Side-chain replacements in a minibinder against a DUF3558 protein

The target is a DUF3558 domain-containing protein from Sphingomonadaceae.

Target sequence: MSRNVIVAGFACVFLAGCNNAGGGGSAAGGGGMPAGWNATDACSIIDKAEMAGVMGAGVSDGVLSMVHEPDQATAGVSECGYTLADGDRVSVLTRWSPVADNTPESIATTRSVMADTLKAAGGPQVEDLSGVGKAAFFVPKINQLDVFLDDARMLVLTLPTSLDAADAKEKGLALVATAN

Starting binder sequence: SERSKEILILAFKIFFFSPDFNPDEPVSEEEMLKIFDEYVRLNDKDGAFDKEFLKQLKKVFKLAIEIYNKKIKEKQ

Backbone model:
């Protein structure tokens, strides 16, 4: 195995990792993205093998989209789309905030606006889930699982609308477990 | 309906889970509609979003903006 193949690229990655490892950038309230959790590559956070392990064999390659690199004020974001054997789709959206904006107030506001928007549009109620990340909620029928993993990281799963709510929630939680 | 579910899913993705969302401040409808338009431009290259779908999607998106801004104002 040759370690010298990507010396220049490895040095760039090493410098970014050193900043995180240097203590200043690894604080919970800011700095760079956690090592091994790249919000701009959602397909690596829940990969094809992990998706197939939960959703069944015959899962497509992940299709990465909506890539935004973080800067000091805006989040790193991406979405990975998977097509299942039956043609249904699962999407994985990952978000990392450079300002650690997953505060209790921000989470409560997001939930409240989603709930009120759903109500005004004739949609379902939001269900709170305990013991999942910092906070989590599930929207049945659209089968969306929203997880605030910590002060900065967020994961949004959209399971097939063809699944009943209990099955979608169970499978979504299994997928979240692979993404920590 | 399935179309109504898709509209809610996409409206929430564009609004709450975008890189530009700053949850501590009121949002400009003009700036949020630029984000909406960019999303449509990048994802509707093959005409997958028909005119009525886009109209309803924008309506729900604007509703979320109005509800959000009202709640932020109430905190102040």

All structures and binding effects here are computed, not measured, and may be mistaken.

What happens when the binder takes L8I and F16N in its first helix? L8 touches target L118 and I142, while F16 lies against target T110, V113 and M114. The predicted effect is neutral, so the starting sequence remains the working design. I8 keeps both partners and adds target A121, while N16 meets target L93 as the binder shifts. New contacts from binder F12 and F17 may offset the missing ring.

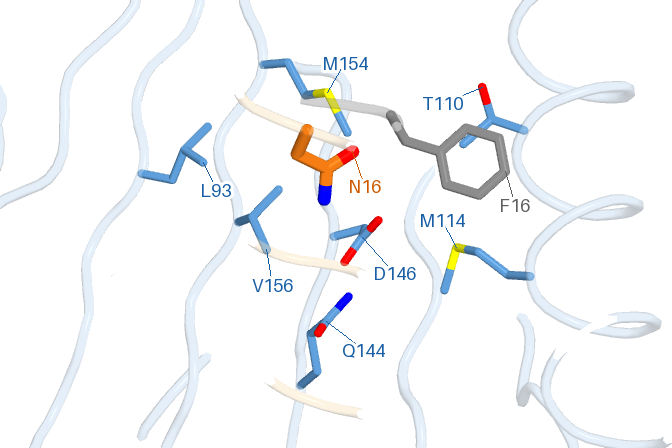
Binder F16N near target L93, T110 and M114, with the old side chain gray, the new one orange and target residues blue. Dashes in these pictures mark polar contacts in a single prediction; the discussion ignores those that don't recur across predictions.

How does the binder fare with K5Q and F16Y? K5 rests on target K141, I142 and T161, and F16 on the helix bearing target M114. The candidate comes out level in the prediction and is set aside. Q5 retains only I142. In a shifted pose, Y16 reaches target L93, M154 and V156 and hydrogen bonds to D146, so gains and losses may cancel.

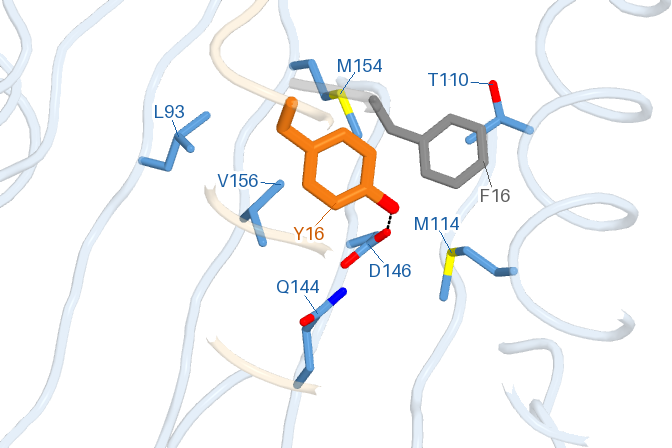
Binder F16Y among target L93, D146, M154 and V156.

What about K5Y with I67K in the binder's third helix? K5 spans target K141, I142 and T161, and I67 covers target V113, D116 and T117. The pair is predicted to weaken binding and is dropped. Y5 keeps only K141, and K67 only D116. Lost nonpolar contact with I142 or V113 could be responsible.

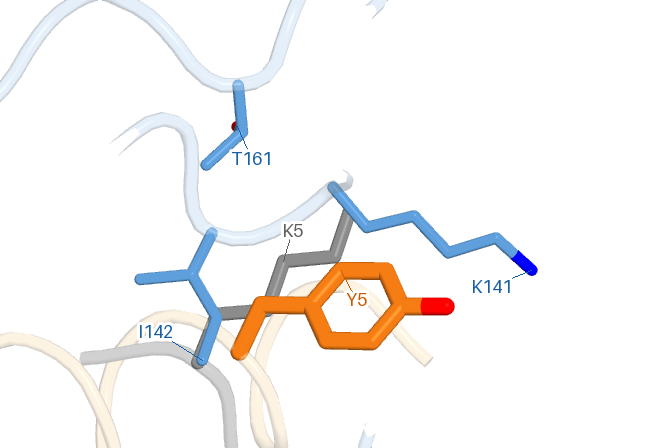
Binder K5Y beside target K141, I142 and T161.

Do binder replacements I9F and K71W change the picture? I9 touches target I142 and T158. K71 lies along target V113, hydrogen bonds to S112 and forms a salt bridge with D116. The predicted effect is negative, and neither is kept. The binder moves, F9 trades I142 for target Q144, and W71 hydrogen bonds to D116 but cannot pair with its charge, which may contribute.

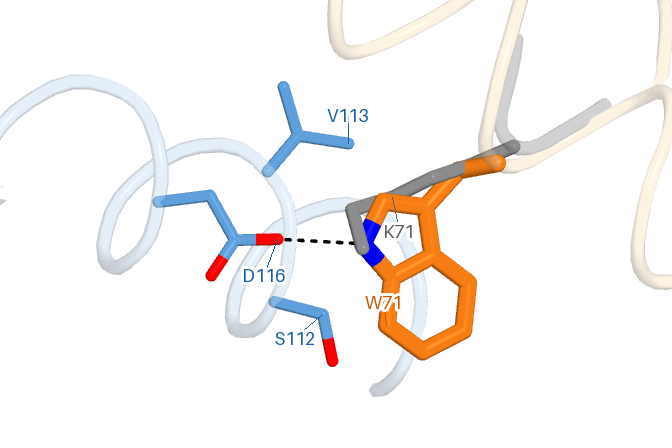
Binder K71W beside target S112, V113 and D116.

What follows from K5L and L8G in the binder? Both original residues touch target I142, and L8 also meets target L118. This candidate falls behind in the prediction and is discarded. L5 still reaches I142, but G8 only grazes L118, and the shifted binder loses the hydrogen bond from its E2 to target T161. Glycine removes a nonpolar side chain and tends to loosen helices, making it a plausible cause.

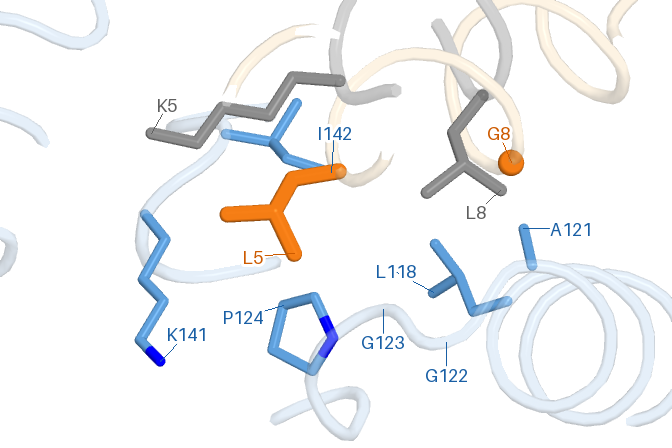
Binder K5L and L8G near target L118, P124, K141 and I142.

How do K5M and L63S affect the binder? K5 sits on the target loop at K141 and I142 and on T161, while L63 just brushes target T117 and A120. Predicted binding is about unchanged, and the working design stays. M5 holds only I142, and S63 has no lasting partner, suggesting that the lost contacts are dispensable.

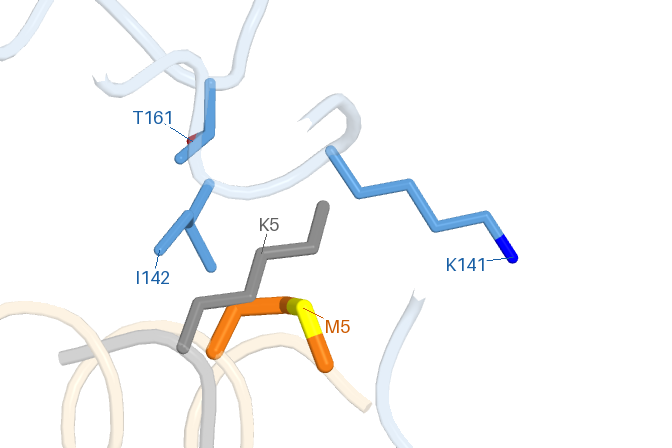
Binder K5M beside target K141, I142 and T161.

Where do K13L and Y39D leave the binder? K13 forms a salt bridge with target E79 and a hydrogen bond with S91. Y39, in the second helix, touches target M66. Together they are predicted to destabilize the complex, so both are dropped. The pose changes, with L13 skimming target L93, Q144 and V156, and D39 meeting target F10 and V13. Losing a charge pair and placing an acid beside nonpolar residues could each be costly.

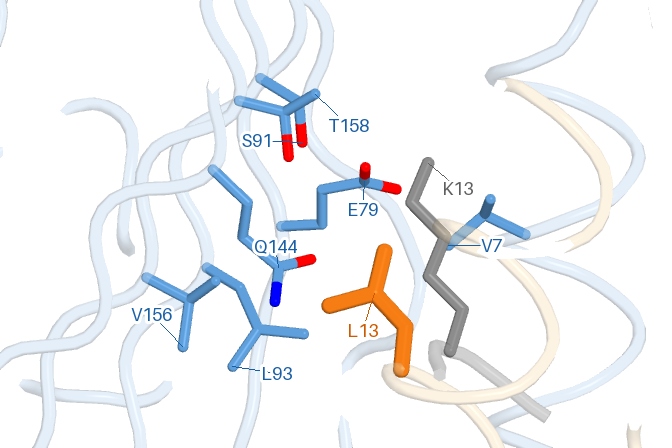
Binder K13L near target E79, S91 and L93.

What if the binder carries L8M and F17V? L8 contacts target L118 and I142, and F17 sits on target L93, M154 and V156. The prediction is essentially a tie, and the candidate is not adopted. M8 keeps its partners, while V17 lies against target M66, V77 and L93. Binder F16 takes over M154 and V156, perhaps covering for its smaller neighbor.

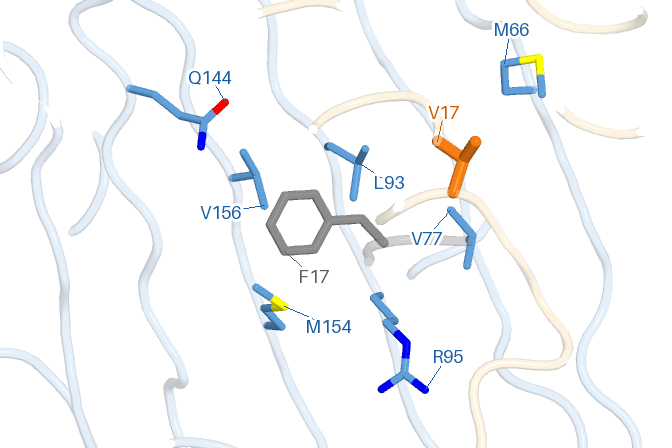
Binder F17V among target M66, V77, L93, M154 and V156.

What do D20Y and K75R do in the binder? D20, in a loop, lightly touches target T74, and K75, near the end of the third helix, hydrogen bonds to target T109. The candidate comes out ahead in the prediction and becomes the working design. Y20 settles against T74, while R75 keeps the hydrogen bond and adds a salt bridge to target E105. The ring's broader surface, arginine's longer reach or both may explain the gain.

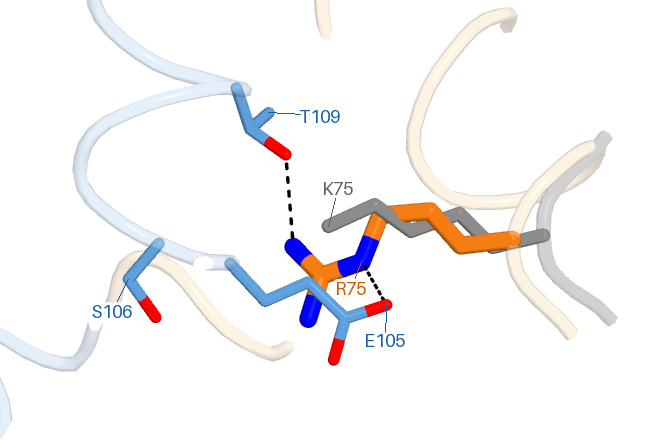
Binder K75R beside target E105, S106 and T109.

How does this binder respond to E2D and Y20F? E2 hydrogen bonds to target T161, and Y20 leans on target T74. Binding is predicted to weaken, so E2 and Y20 stay. The pose shifts and F20 still meets T74, but D2 has no stable contact. Aspartate may be too short to reach T161, though the missing tyrosine hydroxyl could also matter.

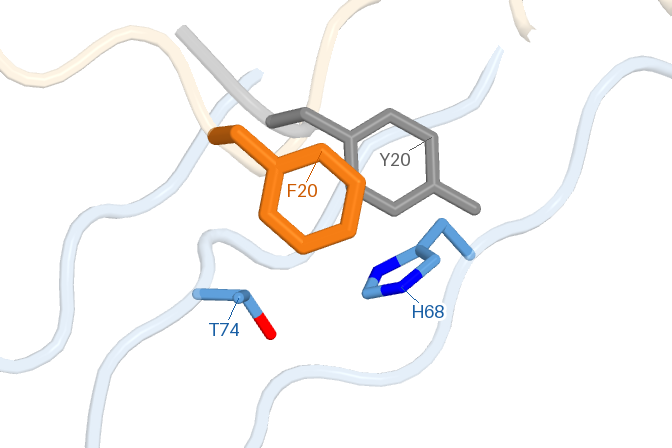
Binder Y20F near target H68 and T74.

What comes of pairing binder F16Y with Y39F? F16 covers target T110, V113 and M114, while Y39 now only grazes target M66. The predicted effect is negative, and the pair is left out. F39 sits against M66, but Y16 keeps only M114. Unlike the earlier Y16, it forms no hydrogen bond to target D146, so its lost contacts may go uncompensated.

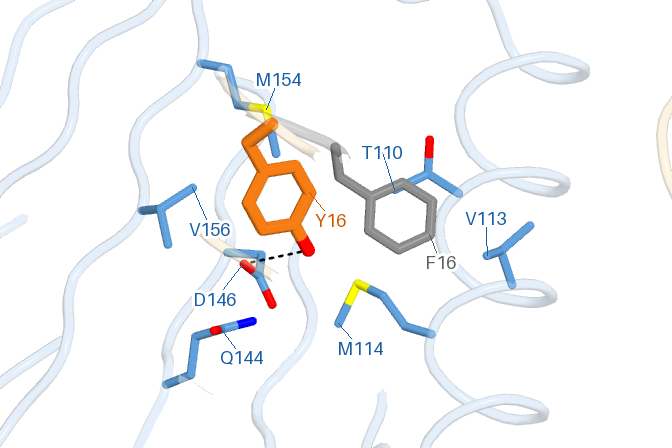
Binder F16Y near target T110, V113, M114 and D146.

And binder I9M with K71R? I9 meets target I142 and T158, and K71 lies across target S112, V113 and D116. This candidate comes out far behind in the prediction and is discarded. The binder shifts and M9 loses I142. R71 preserves the hydrogen bond and salt bridge but not lysine's close packing. Shape therefore seems to matter at one or both sites, although the contacts do not fully explain so large a drop.

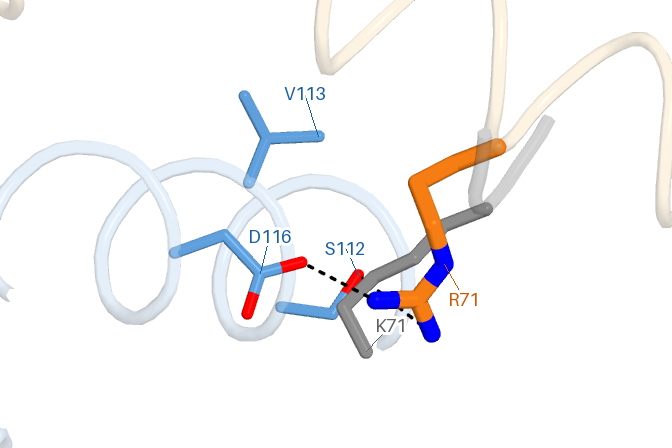
Binder K71R beside target S112, V113 and D116.

What is the effect of A64V and Y68F in the binder's third helix? A64 scarcely reaches target V113 and T117, and Y68 rests on target T109 and V113. The pair is predicted to stabilize the complex, and both join the working design. V64 now sits against T117, while F68 keeps the same partners. Valine may fill a small gap, and the ring appears not to need its hydroxyl, but their contributions cannot be separated.

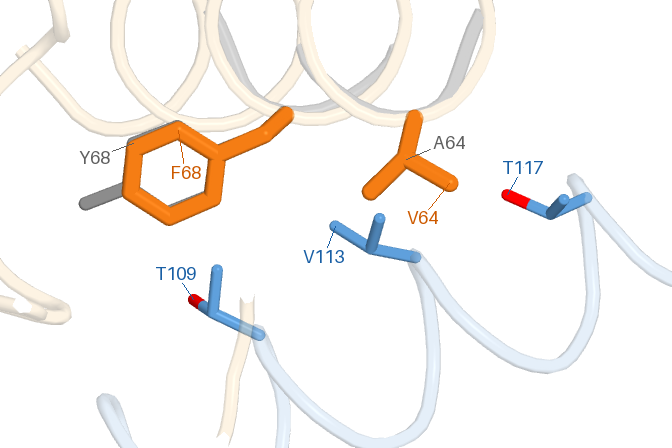
Binder A64V and Y68F against target T109, V113 and T117.

How do binder P23I and L42F compare? P23, in a loop, touches target D101 and S106, whereas L42, in the second helix, has no regular partner. The candidate ends up behind in the prediction and is not kept. F42 gains target S65 and M66 in an altered pose, but I23 loses its contacts. Proline's rigid ring may have held the loop in place.

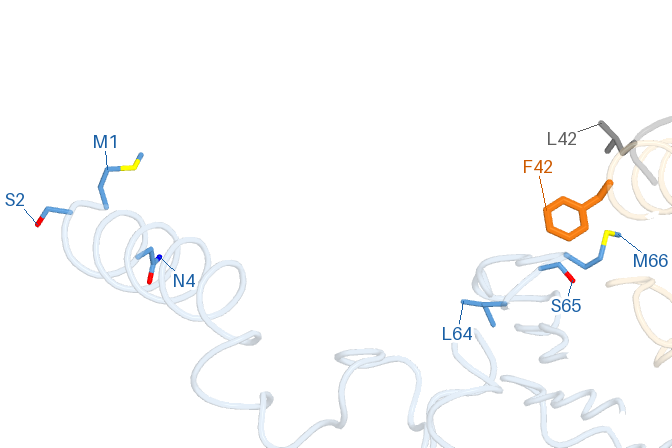
Binder L42F near target S65 and M66.

What do L8F and F12Y bring to the binder? Both original residues touch target L118 and I142, and F12 also meets target M114 and T117. Predicted binding barely moves, leaving the working design as it is. In a shifted pose, Y12 hydrogen bonds to target D146, while F8 covers the surface F12 held before, apparently an even exchange.

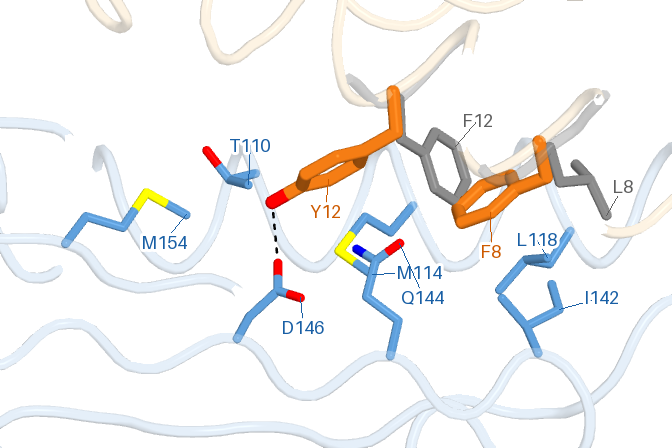
Binder L8F and F12Y among target M114, L118, I142 and D146.

The best design carries D20Y, A64V, Y68F and K75R. It comes out far ahead of the start in the prediction, with a confidently modelled interface.

Final binder sequence: SERSKEILILAFKIFFFSPYFNPDEPVSEEEMLKIFDEYVRLNDKDGAFDKEFLKQLKKVFKLVIEIFNKKIKERQ

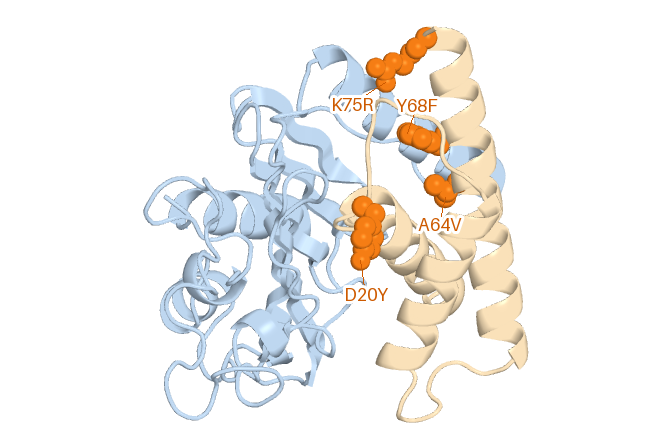
The final complex, with the target pale blue, the binder pale orange and side chains that differ from the start as orange spheres.

For this target, the predictions favor a nonpolar face on the binder's first helix, with L8, I9, F12, F16 and F17 covering target L93, M114, L118, I142, M154 and V156. Binder position 8 accepts several sizable nonpolar side chains, and positions 5, 12, 16 and 17 tolerate some change without gain. In the binder's third helix, they favor nonpolar V64, I67 and F68 along target V113 and T117, and in its loop, Y20 on target T74 and P23 on target D101 and S106.

Around these patches, the predictions favor positive binder residues facing target acids: K13 with E79, K71 with D116, and R75 with E105. They also favor binder E2, long enough to reach target T161. Because replacements came in pairs, advice on single positions is tentative, but the predictions argue against glycine at binder position 8, giving up the charge at 13, adding charge at 39 or 67, and replacing P23 or the I9 and K71 pair.